# Side-chain swaps in a nanobody against a DUF6922 domain-containing protein

The target was a DUF6922 domain-containing protein from Bacteroidota.

Target sequence: MEKLTKNIPNLHPKFFWDFRFDSIDWDGGYKMVIARIVERGGQDQIDEIVRFYGREKVIKAVREEISFLPNYAIEDALKFFPELKKEEMHCYVNRKDKPYHWI

Starting nanobody, numbered sequentially along the chain: EVQLVESGGRLVRTGGSLRLSCAASGLIFSRGTMSWFRQAPGKEREVVADISSSGDNTWHADFVKGRFTISRDNAKNTVYLQMNSLKPEDTAVYYCARLAPGGFGLLDHWGQGTQVTVSS

Computed backbone of the complex, before any changes:
Amino acid sequence: MEKLTKNIPNLHPKFFWDFRFDSIDWDGGYKMVIARIVERGGQDQIDEIVRFYGREKVIKAVREEISFLPNYAIEDALKFFPELKKEEMHCYVNRKDKPYHWI
Amino acid sequence: EVQLVESGGRLVRTGGSLRLSCAASGLIFSRGTMSWFRQAPGKEREVVADISSSGDNTWHADFVKGRFTISRDNAKNTVYLQMNSLKPEDTAVYYCARLAPGGFGLLDHWGQGTQVTVSS
Repeated sequence: MEKLTKNIPNLHPKFFWDFRFDSIDWDGGYKMVIARIVERGGQDQIDEIVRFYGREKVIKAVREEISFLPNYAIEDALKFFPELKKEEMHCYVNRKDKPYHWI
Repeated sequence: EVQLVESGGRLVRTGGSLRLSCAASGLIFSRGTMSWFRQAPGKEREVVADISSSGDNTWHADFVKGRFTISRDNAKNTVYLQMNSLKPEDTAVYYCARLAPGGFGLLDHWGQGTQVTVSS
């Protein structure tokens, strides 16, 4: 019996060095995956997460579900997704109240 | 395991320049986003600049844009902050910090800070 290949995104494993790549929950972990690629990926990796998850889901995640991105990644997100406004992004708006945390 | 040590802070005149250094000992410096923060007396700590692990992407706060430049030398495990056209408002303790990879805004390592004082 030939197993149907699981639909997984064509993303470079180098962005996920802290995970076992073969064990990533691409469906349930979409917020982490999207955040990682927005933070560290280029246009080709962005295009792939849009293909895999759908543009609407990616935009929603970046706007309202990802709680933190480094500042350069916020700027890059606005370039990757011209639909976004910085004032709508929770990771930017909430930064004034809780920008970083220390242990 | 990872230790961050800032240096280069001192007293300078308005309009002067300084370069701050942040040396990291140990570990996976090349995988970490690094940031400079500052804290002036009686004020909250504020982010000054961020730099990606490769050094290819940088960000600077509006209040320093055009005057300060963050950079890194991964071979030396060092982050720099070149500060030009300094103003009295830049007087603060400057800290470097590492953002934990995938840590949702967690700064997992801080330096002790280096004092920058800009006189009139």

All structures and binding effects described here, however plausible, were computed rather than measured.

## CDR1 and CDR3

Round 1 combined Arg31Thr, Ala100Ile and Leu107Val, which, per the model, probably lowered affinity for the target. In the starting binder, Arg31 lay against target Trp17 and hydrogen-bonded through its backbone to target Arg40, while Ala100 had no stable partner. Binder Leu107 rested on target Tyr100 and Trp102 and shared a backbone hydrogen bond with target His101. The variant could not be placed reliably, and no single swap could be blamed. The starting design remained the parent, the running best on which each round was built.

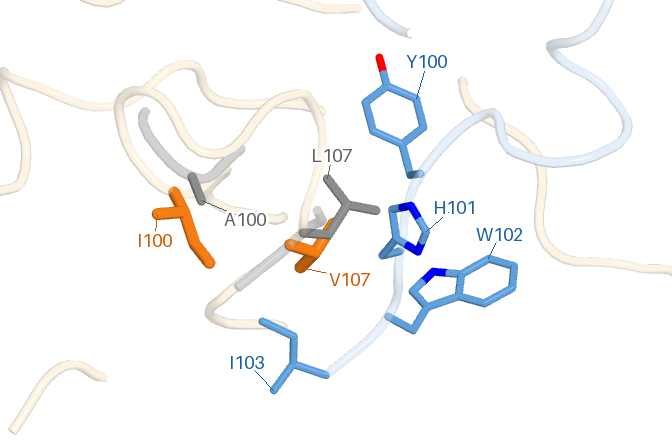
Leu107Val and Ala100Ile near target Tyr100, His101, Trp102 and Ile103, with old side chains in gray, new ones in orange and target residues in blue. These views use one predicted model apiece and draw its polar contacts as dashes; the text goes by what most predictions agree on, which may be fewer bonds.

Once Leu107Val was made alone in round 2, the binder was predicted to hold the target more loosely. No dependable pose emerged, and the swap was dropped. Valine is shorter than leucine and may have reached target Tyr100 and Trp102 less well in this binding arrangement.

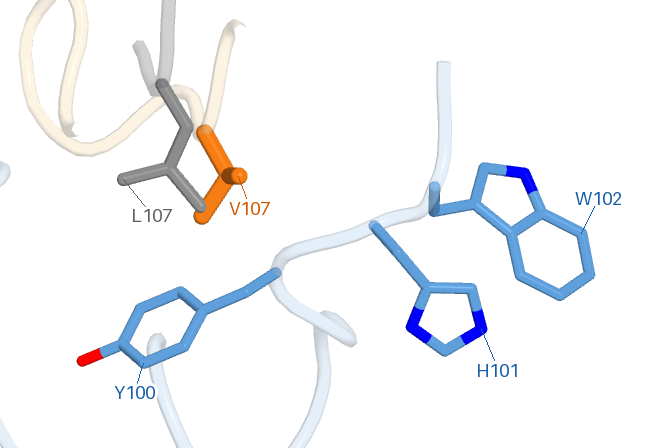
Leu107Val beside target Tyr100, His101 and Trp102.

With Thr33Ala in round 3, the modelled complex seemed more tightly bound. The CDR1 threonine had both touched target Tyr72 and hydrogen-bonded to it, whereas alanine kept only the packing. The hydroxyl was apparently dispensable, perhaps because its bond did not repay the cost of shedding water, or because a smaller side chain left more room for the ring. This variant became the parent.

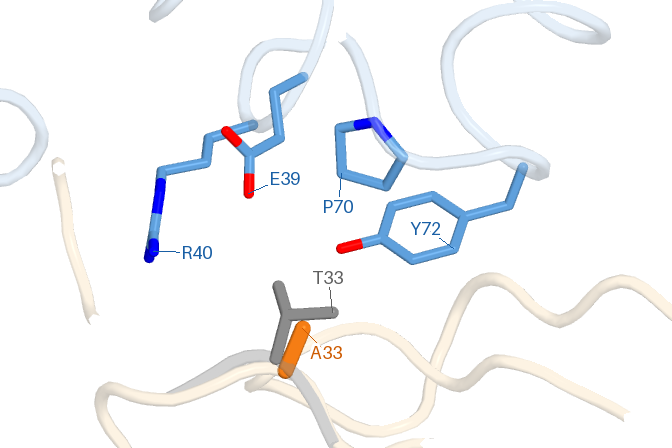
Thr33Ala with target Glu39, Arg40, Pro70 and Tyr72.

## CDR2 and position 107 of CDR3

In round 4, the Thr58Phe, Trp59Gln and Leu107Ala swaps together sharply reduced predicted affinity. In the parent's CDR2, Thr58 only grazed target Tyr72, but Trp59 lay against both target Asn71 and Tyr72. Removing that broad ring along with most of the Leu107 side chain plausibly weakened two separate patches at once. The variant had no reliable pose, and the share of each swap was unresolved.

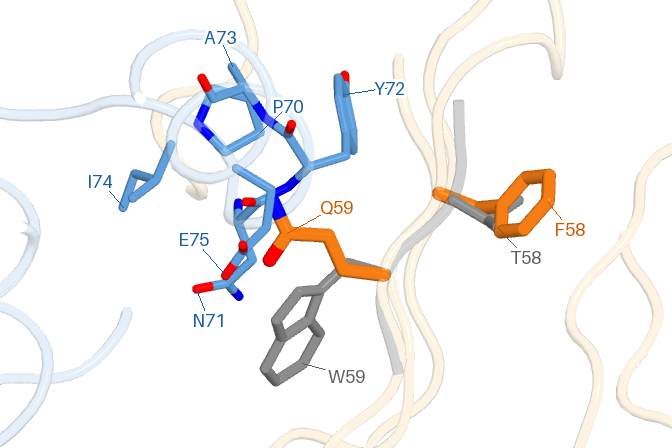
Trp59Gln and Thr58Phe, laid onto the parent's pose, near target residues Pro70 to Glu75.

When the binder underwent Leu107Val in round 5, now alongside Ala33, its complex was expected to form less readily. Again the model could not settle on a placement. The gain in CDR1 evidently did not make up for shortening the side chain that faced target Tyr100 and Trp102, and leucine stayed.

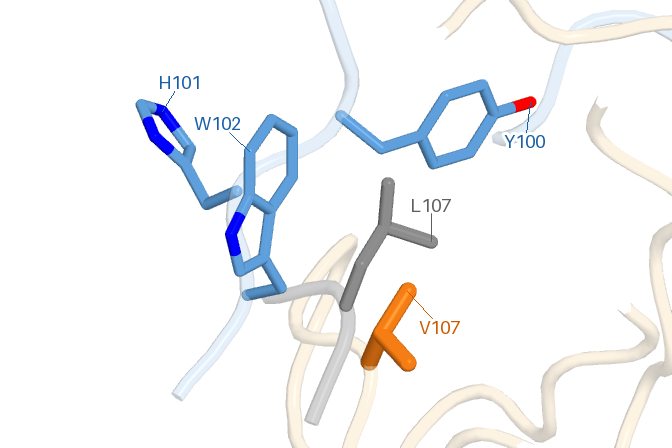
Leu107Val shown against target Tyr100, His101 and Trp102.

According to the model, Leu107Ile in round 6 probably left affinity about unchanged. Isoleucine merely brushed target His101, without leucine's aromatic contacts or backbone hydrogen bond, so the contacts did not explain the tolerance. Unlike valine, it preserves leucine's hydrophobic bulk, which may have mattered. The parent was retained.

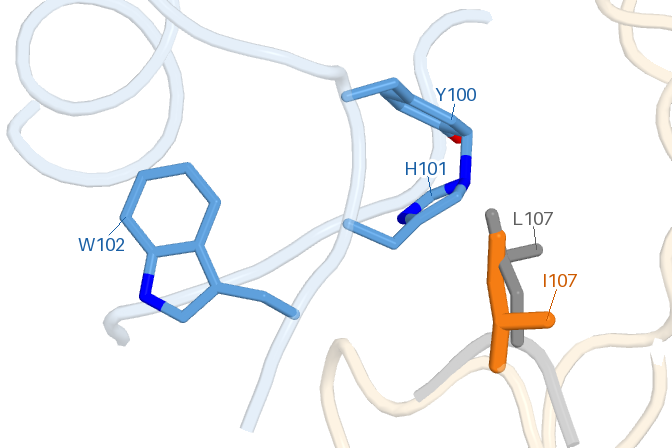
Leu107Ile beside target Tyr100, His101 and Trp102.

Once Trp59Thr was introduced in round 7, the binder was predicted to bind far more loosely. Threonine offers little of the flat surface that tryptophan had presented to target Asn71 and Tyr72, and no trustworthy pose was found. In keeping with round 4, this suggested that the site depended on a large ring, and Trp59 was kept.

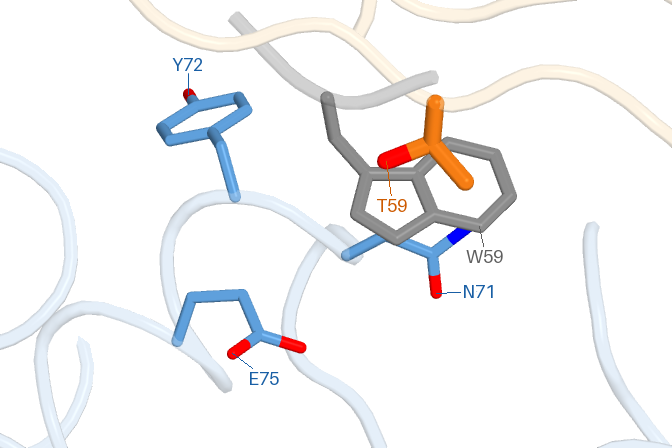
Trp59Thr with target Asn71, Tyr72 and Glu75.

With Ile51Leu, Ser53Asp and Asn57Phe in round 8, the computed complex seemed much more loosely bound. In the parent, Ile51 had marginal contact with target Tyr72, as did Ser53 with target Arg40 and Tyr72. Binder Asn57 was more engaged, lying against target Tyr72 and hydrogen-bonding to target Asp76. Phenylalanine cannot make that bond, but with three simultaneous swaps and an uncertain pose, this was only one possible cause. None was carried forward.

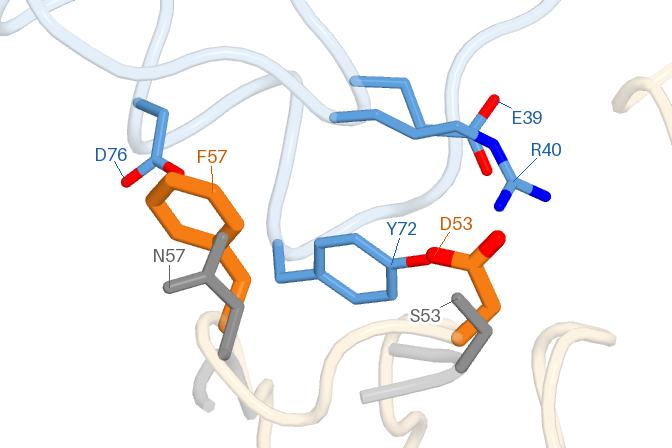
Asn57Phe and Ser53Asp, laid onto the parent's pose, near target Glu39, Arg40, Tyr72 and Asp76.

## Around target Tyr72 and the C-terminal loop

The Asp50Lys swap of round 9 greatly reduced modelled affinity. Binder Asp50, in CDR2, had hydrogen-bonded to target Asn71 and Tyr100 while touching target Tyr72. Lysine is longer, oppositely charged and unable to accept hydrogen bonds through its side chain, so it probably disrupted this polar junction. The variant lacked a credible pose and was set aside.

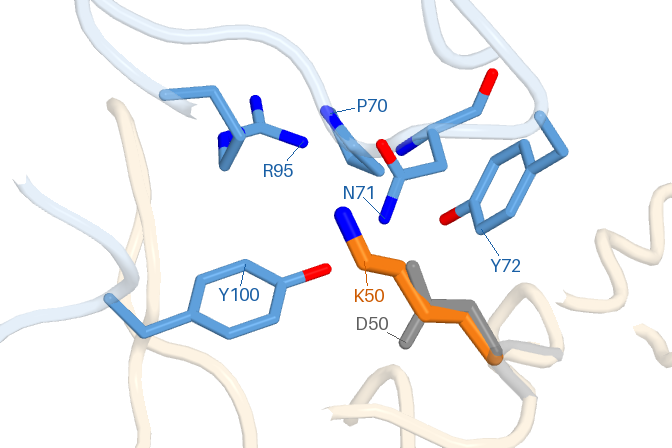
Asp50Lys, laid onto the parent's pose, among target Pro70, Asn71, Tyr72, Arg95 and Tyr100.

When the binder received Leu99Met in round 10, its complex was predicted to form far less readily. This CDR3 leucine had nestled against target Phe68, Pro70 and Tyr100, and the methionine variant could not be positioned with confidence. Hydrophobicity alone therefore seemed insufficient. The site may prefer a compact, branched side chain to a flexible, linear one, and leucine remained.

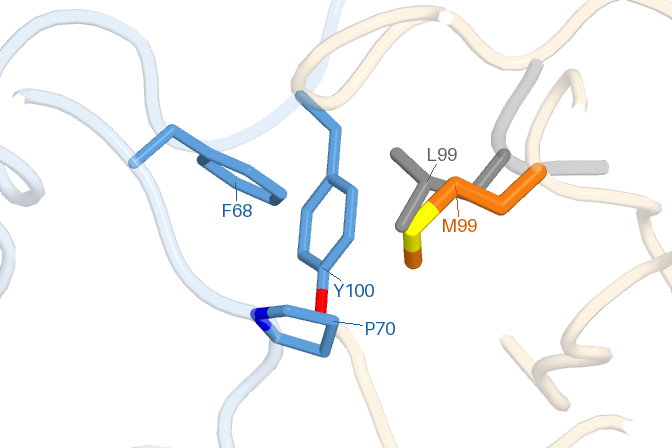
Leu99Met with target Phe68, Pro70 and Tyr100.

Per the model, Leu106Ile in round 11 probably made little difference to affinity. Binder Leu106, in CDR3, had contacted target His101, Trp102 and Ile103, whereas isoleucine only skimmed His101. That so much contact could be lost without a clear penalty suggested that leucine had contributed little there. The parent was unchanged.

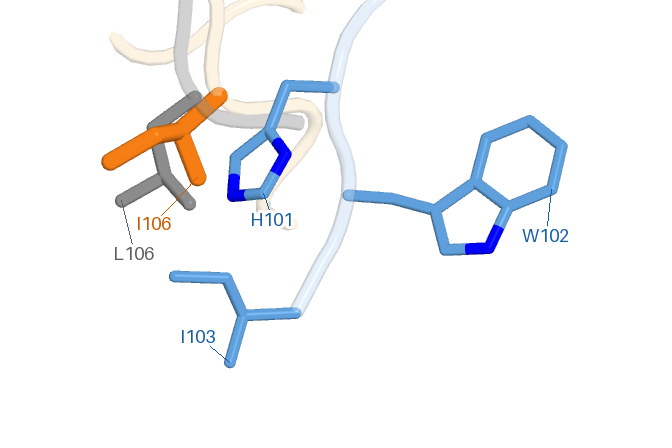
Leu106Ile beside target His101, Trp102 and Ile103.

Once it carried Ser52Lys in round 12, the binder was expected to grip the target more loosely. The small CDR2 serine had sat directly against target Tyr72. A long, charged lysine may have been hard to accommodate there, although no reliable pose was available to confirm it. Serine was retained.

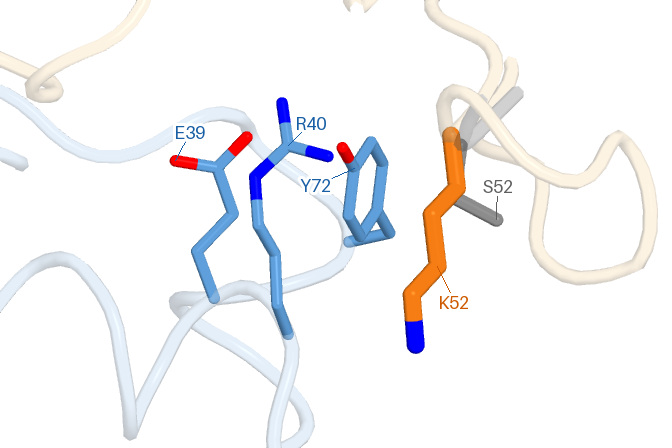
Ser52Lys near target Glu39, Arg40 and Tyr72.

## CDR1 and CDR3 around target Trp17, Arg36 and His101

With Arg31Leu, Gly32Tyr and Leu106Tyr in round 13, the modelled complex seemed far more tightly bound. Binder Leu31 preserved arginine's contact with target Trp17 and its backbone bond to target Arg40, so neither required a positive charge. Binder Tyr32 lightly touched those same residues, where glycine had made no lasting contact. Binder Tyr106 kept leucine's contact with target His101, exchanged target Trp102 and Ile103 for Phe68 and Tyr100, and hydrogen-bonded to target Arg95.

The pose also shifted. The backbone of binder Gly102 gained hydrogen bonds to target Arg36 and Glu39, and binder Asp50 traded its bond to target Tyr100 for one to the backbone of target Asn71. Binder Ala33 left target Tyr72, and binder Leu107 lost its backbone bond to target His101. A tyrosine at 106 plausibly suited the mixed aromatic and polar surface, but the gain could not be assigned to any one swap. All three passed into the new parent.

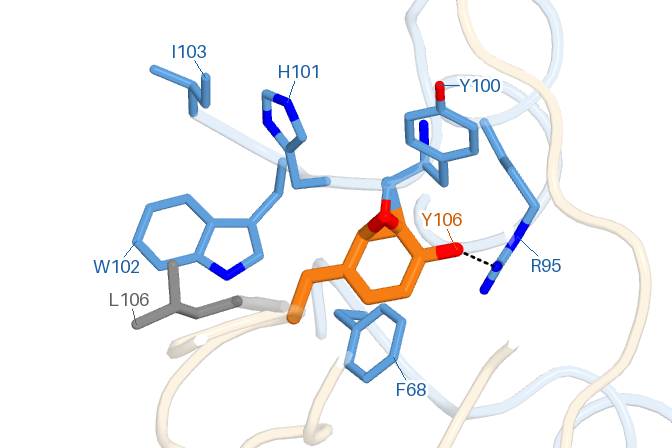
Leu106Tyr among target Phe68, Arg95, Tyr100, His101, Trp102 and Ile103.

The Gly102Trp swap of round 14 strongly reduced predicted affinity. The new CDR3 tryptophan reached target Ile103, but glycine's backbone bonds to target Arg36 and Glu39 disappeared as the pose moved. Binder Phe104 left target Phe19, and binder Asp50 switched from the target Asn71 backbone back to target Tyr100. New packing of binder Phe37 on target Trp102 and a backbone bond from binder Pro101 to target Arg36 apparently did not compensate. Glycine, which was kept, probably let the loop approach the target helix closely.

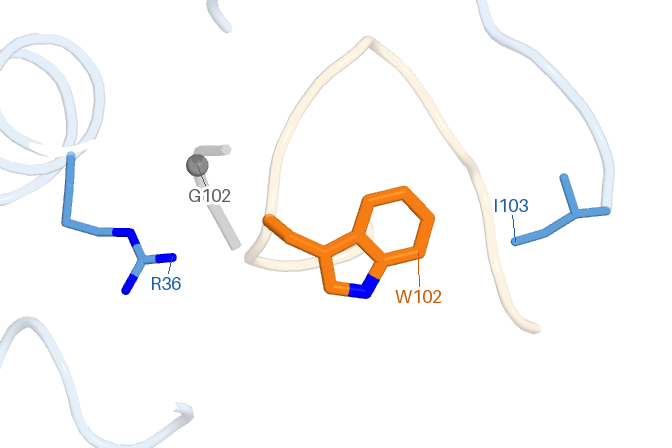
Gly102Trp near target Arg36 and Ile103, with the parent laid onto the new pose.

When this parent underwent Leu107Val in round 15, its complex was predicted to form more readily. By then binder Leu107 packed only against target His101, and valine made no persistent target contact. In the binder's framework, Glu44 gained a salt bridge to target Lys98, while Phe37 lost contact with target Tyr100. The shift in round 13 had probably relieved position 107 of its anchoring role, so that a swap unfavorable in rounds 2 and 5 could now let neighboring surfaces settle. Val107 was carried forward.

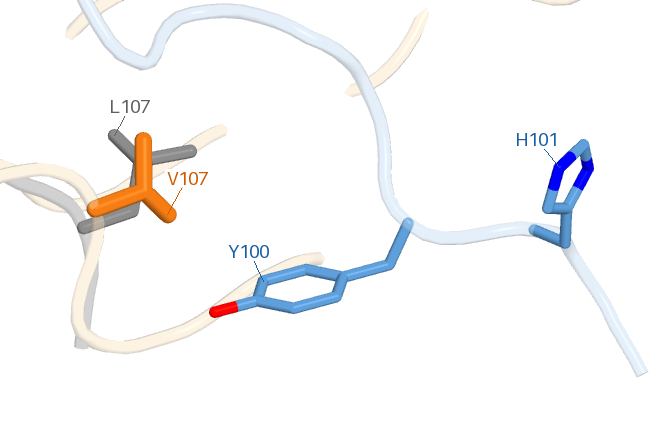
Leu107Val beside target Tyr100 and His101.

Per the model, Leu31Ile in round 16 probably lowered affinity by a large margin. Isoleucine retained both the packing against target Trp17 and the backbone bond to target Arg40, and binder Phe104 even gained contact with target Trp102. The contacts thus did not account for the loss. Branching closer to the backbone might have strained CDR1, and leucine was retained.

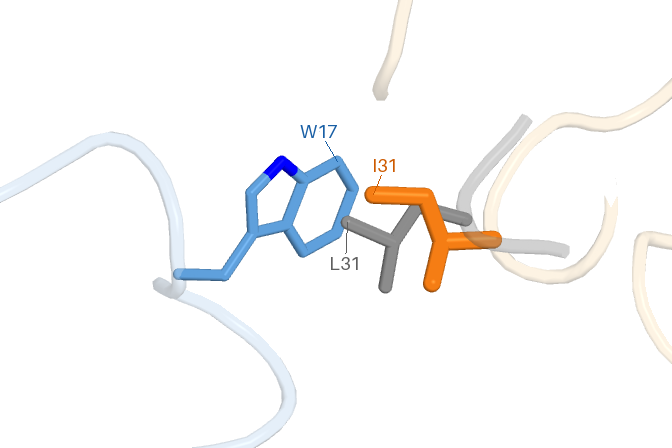
Leu31Ile beside target Trp17.

## The interface as a whole

The best design was the round 15 variant, which carried Arg31Leu, Gly32Tyr, Thr33Ala, Leu106Tyr and Leu107Val. It was predicted to bind far more tightly than the starting nanobody, through a confidently modelled interface.

Final sequence: EVQLVESGGRLVRTGGSLRLSCAASGLIFSLYAMSWFRQAPGKEREVVADISSSGDNTWHADFVKGRFTISRDNAKNTVYLQMNSLKPEDTAVYYCARLAPGGFGYVDHWGQGTQVTVSS

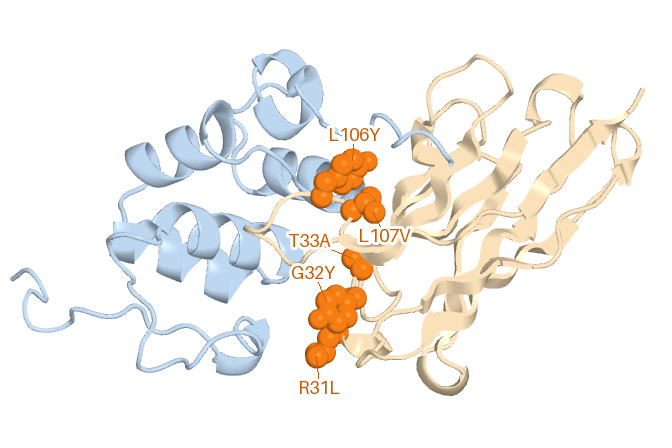
The final complex, with the target in pale blue, the binder in pale orange and side chains that differ from the start as orange spheres.

Around target Asn71 and Tyr72, the predictions favored a binder with a broad aromatic Trp59, a hydrogen-bonding Asp50, small residues at 33 and 52, and Asn57 reaching target Asp76. At target Trp17 they favored a nonpolar and aromatic cover of binder Leu31, Tyr32 and Pro101, although the first two arrived only as part of a combined change.

In CDR3, the preferred arrangement placed Leu99 on target Pro70, the Gly102 backbone against target Arg36 and Glu39, Phe104 on target Phe19, and Tyr106 against target Phe68, Lys96 and Asp97. From the framework, Phe37, Glu44 and Arg45 met target Asp97, Lys98 and Pro99, respectively.

The predictions argued against lysine at binder position 50 or 52, a small residue at 59 and a bulky one at 102. Even the conservative Leu99Met and Leu31Ile were strongly disfavored. Position 107 depended on its surroundings, with leucine or isoleucine preferred in the earlier pose and valine favored only after the interface had shifted.